Target, a transcriptional regulatory protein from Sphingopyxis granuli: MRKTQKSVTRAERSEEIARTIFAAAFHVVGREGYAEASVSKITARAKVASGTFYNYFESRQDLFDQLLPTLGEQLLVSIRAACGTSTGIERERRRIAAYFDFCHENPGFLRILNEAEVFAPKAFAQHFSNLAAGYARALHRGHERGEMPELSEEEIEPMIYMLMGARSYLTYLWLATPPAMRRARAEELVDAYVKLAERALFKA

Starting binder, a nanobody numbered sequentially rather than by an antibody scheme: QVQLQESGGGLVQPGGSLRLSCAASGDISSLNSSGWYRQSPGKQRELVATIFRFGTTVHVYSVKGRFTISRENAKNAWYLQMNSLKPEDTGVYYCHARDSGGDDSWGQGTQVTVSS

The predicted pose of the binder on its target:
């Protein structure tokens, strides 16, 4: 007796097509950059007709404006999942490790991030704001627990931006590393970041 | 801000199943993420699972293989199918959404109790 296939609703099929177009755009922009990412390249990779693109996105720019905020939300949730209920310096270690894990699993992400200020400036600003808000909630929670005795409330916002900056610039060292060695390099960079974060947040 | 309301909580024996539903007051297709959090007594609220705008999902390690998040944009709803429930899954489950502007919306919570 042959098992019946689970039927897919029209709404589920439509969401699948949108996801496929989005994934194709992520790949094309991540490999070739925003400037080279035409609708025809995206639809060819998605294996849909070029007209199908416009059923889901108003324009190429509309898709561009959604790349970084969508990927950034996936990054934030992945960090939350890795951190779980951990606290203090252990939580900071998990946070930075999850960031490098995300970059490893999503090789186009860093290019999308680095080009977005020019090619998708509203999306870049939104991503930056979302990331900072997530850090603010985490640092305020730790501060309320007394985990950061040397950090004043007014220092939280600059500290968030300094830590975001440190993480961003560590990716240049990571990208300069041959792909086969990147996991080991990430462990070294995590250790260095954790040393900084421990002194800046948790110890005098 | 989207208004969120959970349903489907209750008392269940270990190994049992529940399906939670989150009903949203408006269009959910533009939300950056739709998800579920839980809070056990005496503990902080923790992520359980999230589904993103274009269908990618994340489940925390403790629920992988047992819980499945899904979404129906046409019904302005998302769900958490919870199988093989354990006593440590006991807690208040909150649905959560983050809109395109980065603003959070939370439901009021539904109790899930897993005990023999």
């Amino acid at each position: 007796m042959r098992k019946t296939q689970k039927s897919v609703t029209r709404a589920e099929r439509s969401e699948e097509i949108a996801r496929t177009i989005f994934a194709a755009a992520f790949h094309v922009v991540g490999r070739e950059g925003y400037a080279e990412a035409s609708v025809s390249k995206i639809t060819a990779r998605a294996k849909v007709a070029s007209g199908t693109f416009y059923n889901y996105f108003e324009s190429r720019q509309d898709l561009f404006d959604q790349l970084l905020p969508t990927l950034g939300e996936q990054l934030l949730v992945s960090i939350r999942a890795a951190c779980g209920t951990s606290t203090g310096i252990e939580r900071e270690r998990r946070r930075i490790a999850a960031y490098f894990d995300f970059c490893h699993e999503n090789p186009g992400f860093l290019r999308i991030l680095n080009e977005a200020e020019v090619f998708a400036p509203k999306a870049f600003a939104q991503h930056f704001s979302n990331l900072a808000a997530g850090y603010a909630r985490a640092l305020h929670r730790g501060h309320e627990r007394g985990e950061m005795p040397e950090l004043s409330e007014e220092e939280i916002e600059p500290m968030i931006y300094m830590l975001m900056g440190a993480r961003s610039y560590l990716t240049y060292l990571w990208l300069a590393t041959p792909p086969a060695m990147r996991r080991a390099r990430a462990e070294e960079l995590v250790d260095a970041y954790v040393k900084l974060a421990e002194r800046a947040l948790f110890k005098a | 801000q989207v208004q969120l309301q959970e349903s489907g909580g209750g008392l269940v024996q270990p190994g049992g199943s529940l399906r939670l539903s989150c009903a949203a007051s408006g269009d959910i297709s533009s939300l950056n993420s739709s998800g579920w959090y839980r809070q056990s007594p005496g503990k902080q609220r923790e992520l359980v699972a999230t589904i993103f705008r274009f269908g990618t999902t994340v489940h925390v390690y403790s629920v992988k293989g047992r819980f499945t998040i899904s979404r129906e944009n046409a019904k302005n709803a998302w769900y958490l199918q919870m199988n093989s429930l354990k006593p440590e899954d006991t807690g208040v489950y909150y649905c959560h959404a983050r809109d395109s502007g980065g603003d959070d919306s939370w439901g009021q919570g539904t109790q899930v109790t897993v005990s023999s």

The site is largely helical. It includes a mostly nonpolar patch around the target's Ala18, Phe22 and Phe57, and a stretch bearing Glu73, Gln74, Val77, Arg80 and Ala81. All structures and binding outcomes here are computed, and none is measured. Each mutant is made from and compared with the reference, the best design so far.

Mutant 1 combines S33W, F52W and R98S. The binder's Ser33 hydrogen-bonds to the target's Glu73, Arg98 forms a salt bridge with it, and Phe52 rests on Glu73, Gln74 and Val77. What happens?

Result: Predicted affinity falls sharply, and no reliable pose emerges. Losing Glu73's polar partners and crowding the interface are both plausible causes.

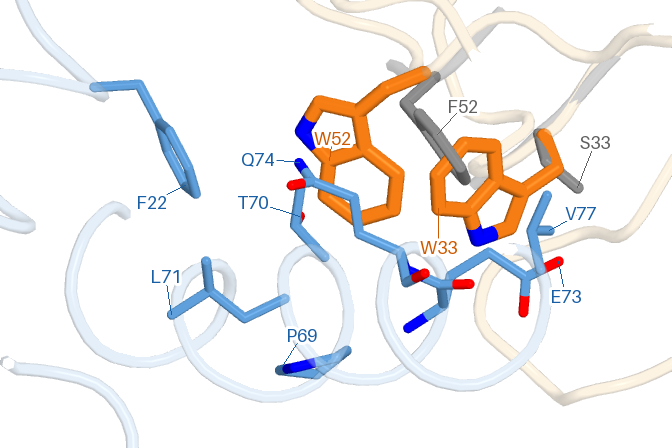
S33W and F52W on the reference pose, with old side chains gray, new ones orange and target residues, including Glu73, Gln74 and Val77, blue. Only one of the repeated predictions is pictured each time, with dashes for its possible hydrogen bonds; only those that persist from model to model count as bonds in the text.

Mutant 2 carries N32Q, F52W and G101L. Besides the Phe52 contacts, these changes involve Asn32, which touches the target's Glu73, and Gly101, whose backbone bonds to its Gln126. How does it compare?

Result: Predicted affinity is about the same, and the reference stays. The pose differs, however. Trp52 lies on the target's Ala18, Arg19 and Phe22 and hydrogen-bonds to Glu15, Gln32 makes a backbone hydrogen bond with Arg19, and Leu101 has no lasting contact. The new contacts may offset the old.

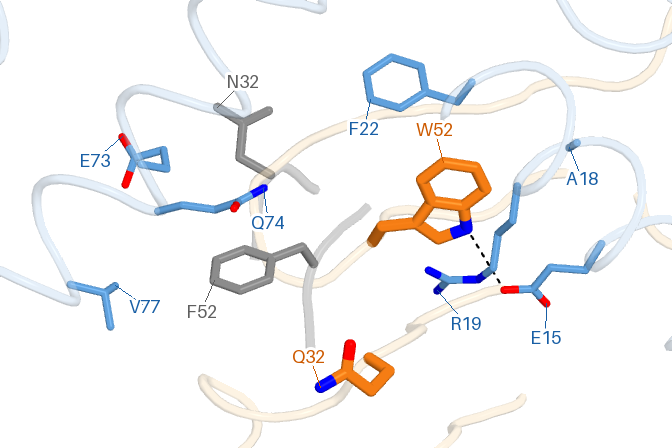
F52W and N32Q with the target's Glu15, Arg19, Phe22 and Glu73.

Mutant 3 pairs R98M with G101P in CDR3, replacing the residues that bond to the target's Glu73 and Gln126. What follows?

Result: The pair is predicted to diminish binding greatly, leaving the pose uncertain. Methionine cannot form a salt bridge, and proline restricts the backbone and lacks an amide hydrogen. Either could be responsible.

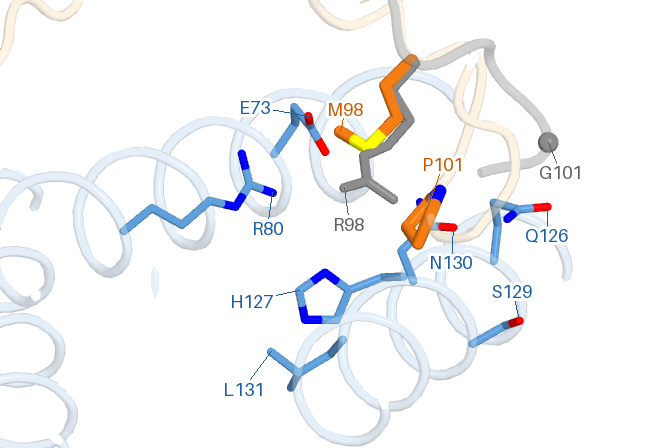
R98M and G101P on the reference pose, near the target's Glu73, Arg80 and Gln126.

Mutant 4 alters CDR2 with F52H, T56D and V58I. Phe52 and Thr56 touch the target's Gln74, while Phe52 and Val58 touch its Val77. What is the effect?

Result: Predicted affinity is far lower, with no dependable pose. A more polar ring and a negative charge near the target's Glu73 may suit this surface poorly, though no change is tested alone.

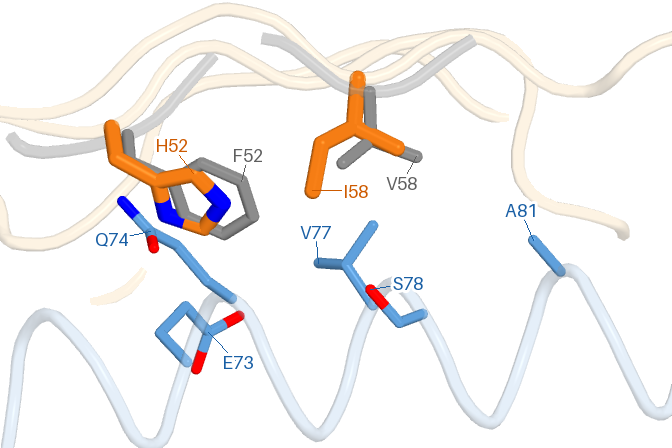
F52H and V58I near the target's Glu73, Gln74 and Val77.

Mutant 5 has only F54E. The binder's Phe54 sits against the target's Ala18, Arg19, Phe22, Phe57 and Thr70. How does glutamate fare?

Result: Predicted affinity falls steeply, and the binder cannot be placed with confidence. This patch probably needs a ring to cover it and, despite Arg19, accommodates a carboxylate poorly.

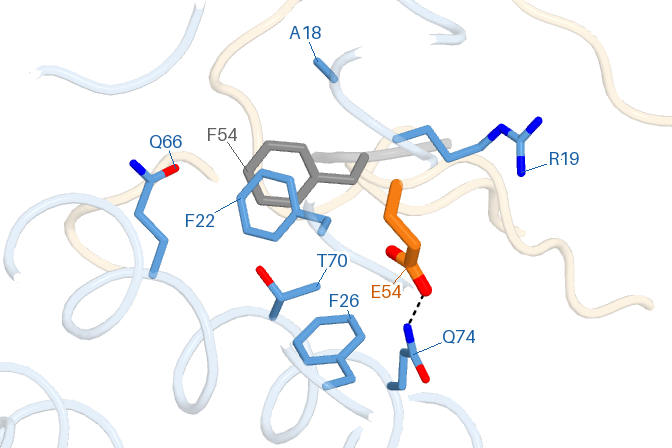
F54E beside the target's Ala18, Arg19, Phe22 and Thr70.

Mutant 6 has only F54Y, at the same position against the target's Phe22 and Phe57. How does tyrosine fare?

Result: Predicted affinity rises, and this mutant becomes the reference. Tyr54 still covers the target's Ala18, Arg19, Phe22 and Phe57, and adds a hydrogen bond to Gln66 and a backbone one with Arg19. The likely benefit is a hydroxyl gained without giving up aromatic packing.

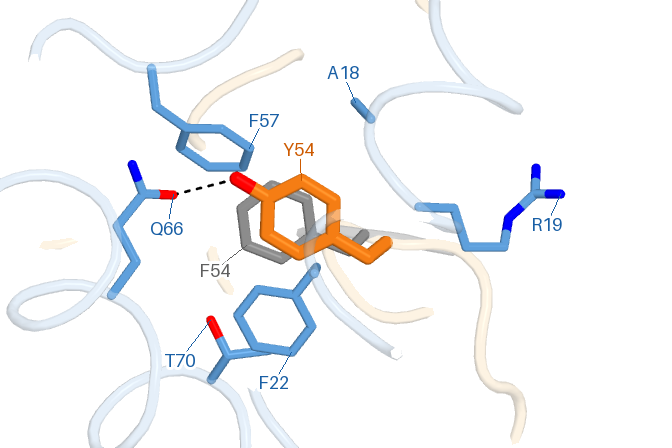
F54Y with the target's Arg19, Phe22, Phe57 and Gln66.

Mutant 7 brings together F52Y, R98K and S100R. Phe52 and Arg98 both meet the target's Glu73, and Ser100 only grazes its Gln126. Which way does the prediction go?

Result: Predicted affinity is lower, so the reference stands. The binder moves to another surface, where Tyr52 hydrogen-bonds to the target's His140 and touches Ile156 and Glu157, Lys98 meets Glu153, and Arg100 pairs with Glu154. The added positive charge may favor this acidic patch, but the cause is not isolated.

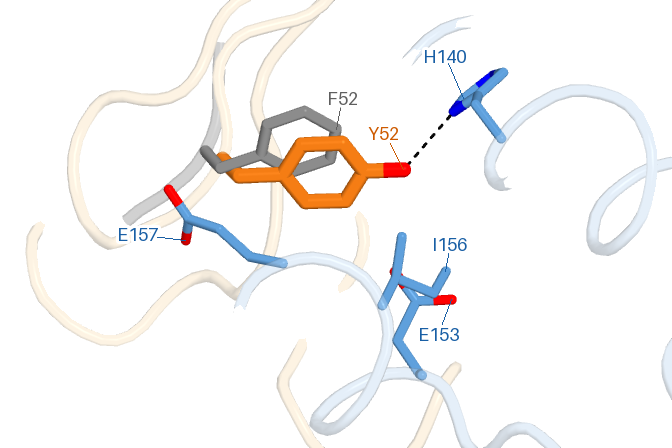
F52Y near the target's His140, Ile156 and Glu157, with the reference laid onto the mutant's pose.

Mutant 8 makes N32L in CDR1 and F52V in CDR2. Both old residues lean on the target's Glu73, and Phe52 also reaches Gln74 and Val77. What do the aliphatic replacements do?

Result: Together they are predicted to boost binding, and both join the reference. Leu32 touches the target's Pro69 and Glu73, and Val52 keeps Glu73 and Gln74. Elsewhere, the binder's Asp104 gains a salt bridge to Arg137, its Glu46 reaches Thr85, its Arg53 switches hydrogen bond from Gln66 to Thr70, and its Arg98 loses packing on Glu73 but keeps the salt bridge. Leucine may suit the nonpolar proline, and valine may let the binder settle, but their shares are unknown.

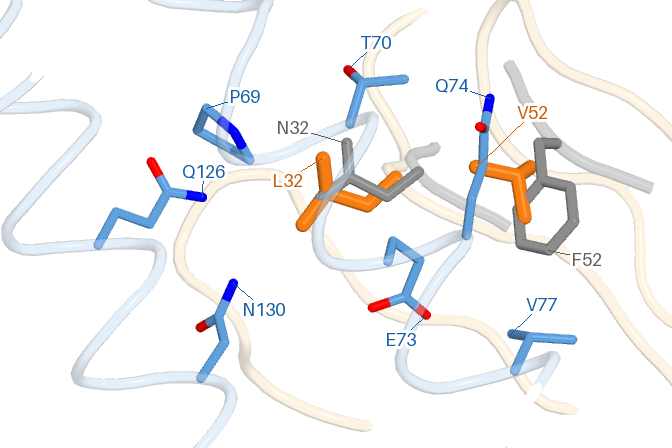
F52V and N32L with the target's Pro69, Glu73, Gln74 and Val77.

Mutant 9 introduces G55I where the binder's glycine just brushes the target's Arg19. What does a side chain do here?

Result: Predicted affinity hardly moves, and the change is not kept. Ile55 contacts the target's Phe22, Thr70, Leu71 and Gln74, while the binder's Lys43 and Gln44 reach Thr85 and Thr87, and Arg53 bonds to Gln66 instead of Thr70. The extra contacts do not explain the flat outcome.

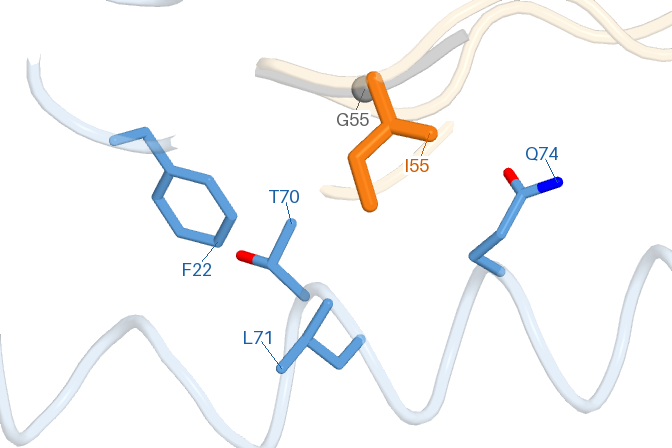
G55I among the target's Phe22, Thr70, Leu71 and Gln74.

Mutant 10 couples Y54H with V58E. Tyr54 covers the target's Ala18, Phe22 and Phe57 and bonds to Gln66, and Val58 rests on Val77. What is predicted?

Result: Predicted affinity falls a long way, and no trustworthy pose is found. Both changes probably weaken nonpolar packing, one with a smaller polar ring and the other with a charge.

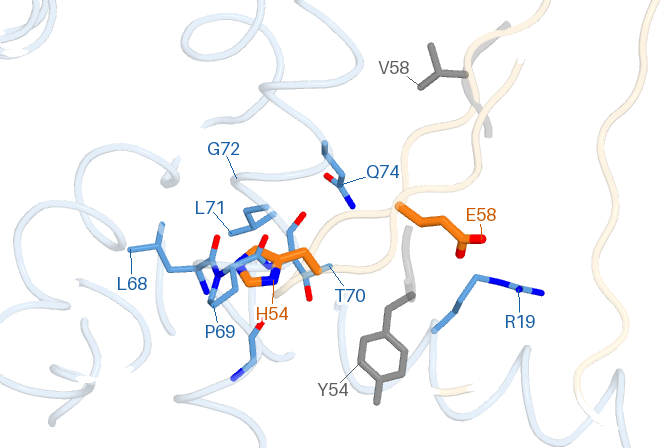
Y54H and V58E on the reference pose, near the target's Gln66, Thr70 and Gln74.

Mutant 11 makes G101S. In the reference, Gly101 only skims the target's Gln126 and Asn130. How does serine compare?

Result: Predicted affinity is essentially unchanged, and glycine stays. Ser101 also makes only glancing contact with Gln126, so this edge position probably contributes little.

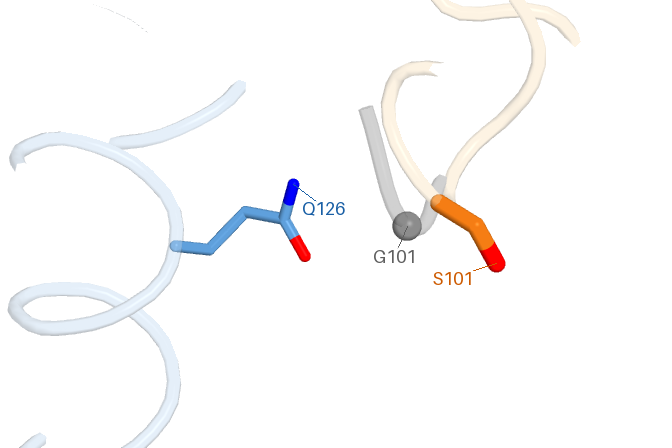
G101S beside the target's Gln126.

Mutant 12 makes L32F, where the binder's leucine lies on the target's Pro69 and Glu73. What does the ring do?

Result: Predicted affinity is much lower. Phe32 touches the same residues, and the binder's Tyr54 gains Thr70, but Tyr54 loses Phe57, Arg53 loses its bond to Thr70, and Asp104 loses Arg137. The bulkier ring may nudge the binder out of register.

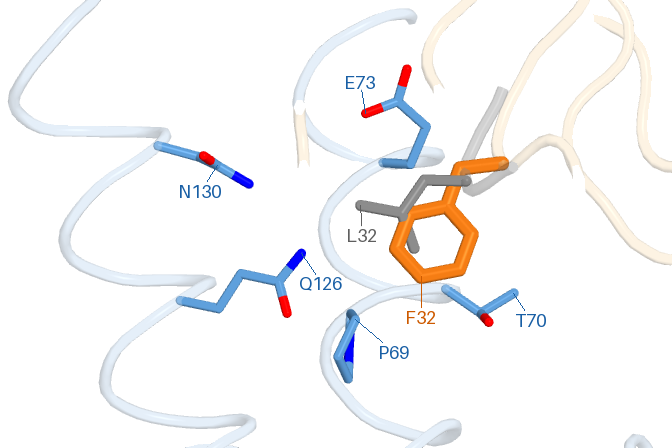
L32F with the target's Pro69, Thr70 and Glu73.

Mutant 13 combines L32N, returning the Pro69 contact position to its starting residue, with S34M, where the binder's serine has no consistent target contact. What happens?

Result: Predicted affinity falls, and neither change is kept. Asn32 touches the target's Glu73 but not Pro69, Met34 finds no partner, and the binder's Arg53 loses its bond to Thr70. This fits a benefit from Leu32, although Met34 could act indirectly.

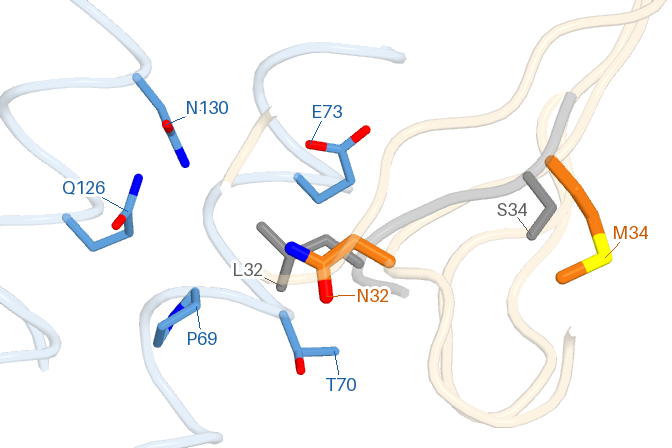
L32N and S34M near the target's Pro69 and Glu73.

Mutant 14 carries R53N, G55A and R98G. Arg53 touches the target's Gln66 and bonds to Thr70, Gly55 grazes Arg19, and Arg98 pairs with Glu73. How does it fare?

Result: These changes are predicted to diminish binding severely. The pose shifts, and none of the new residues keeps a stable contact. Losing the Glu73 salt bridge is a plausible cause, though the other changes may contribute.

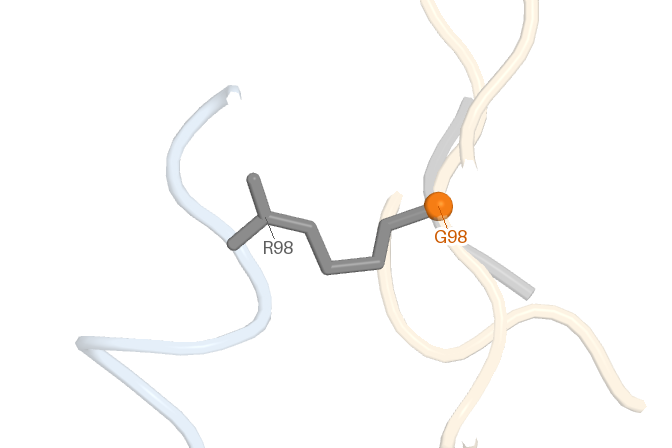
R98G with the reference laid onto the mutant's pose and no target residue near enough to draw.

Mutant 15 carries R53K, G55I and T56G. Arg53 meets the target's Gln66 and Thr70, while Gly55 and Thr56 lightly brush Arg19 and Gln74, respectively. What is the effect?

Result: Predicted affinity is higher, and all three changes enter the reference. Ile55 lies on the target's Thr70 and Gln74, Lys53 scarcely touches Gln66 and Thr70, and Gly56 has no persistent contact. The binder's Tyr54, Lys43 and Glu46 gain Thr70, Thr85 and Gly84, respectively. Since G55I alone is neutral, the gain seems to need at least one neighboring change. Perhaps Gly56 gives the loop freedom to seat the isoleucine.

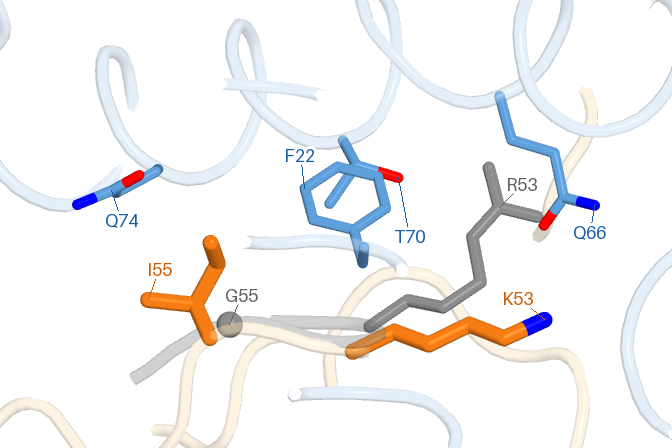
G55I and R53K with the target's Phe22, Gln66, Thr70 and Gln74.

Mutant 15 is the best design overall. It carries N32L, F52V, R53K, F54Y, G55I and T56G, its modelled interface is confident, and its predicted affinity is far higher than the starting binder's.

Final sequence: QVQLQESGGGLVQPGGSLRLSCAASGDISSLLSSGWYRQSPGKQRELVATIVKYIGTVHVYSVKGRFTISRENAKNAWYLQMNSLKPEDTGVYYCHARDSGGDDSWGQGTQVTVSS

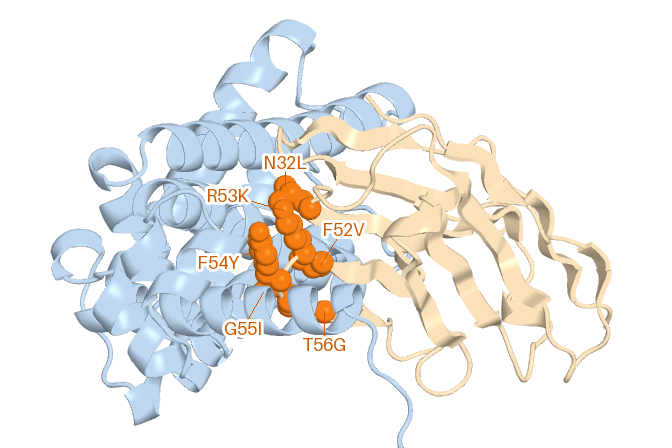
The final complex, with the target pale blue, the binder pale orange and side chains that differ from the start as orange spheres.

For this target, the predictions favor an aromatic residue at binder position 54, with tyrosine the best tried, covering the target's Ala18, Phe22 and Phe57 and bonding to Gln66. They favor keeping the binder's Ser33 and Arg98 as partners for the target's Glu73. Every mutant that replaces either has lower predicted affinity, though each also carries other changes.

Around these anchors, the predictions favor aliphatic side chains: Leu32 and Val52 beside the target's Glu73, Val58 on its Val77, and Ile55 on its Thr70 and Gln74 when accompanied by Lys53 and Gly56. The binder's Tyr37 and Asp104 bond to the target's Arg80 and Arg137 in the final model, but neither is varied.

The clearest things to avoid are glutamate at binder position 54 and phenylalanine at 32. Acidic residues at 56 or 58 are also suspect, although they appear only in combinations.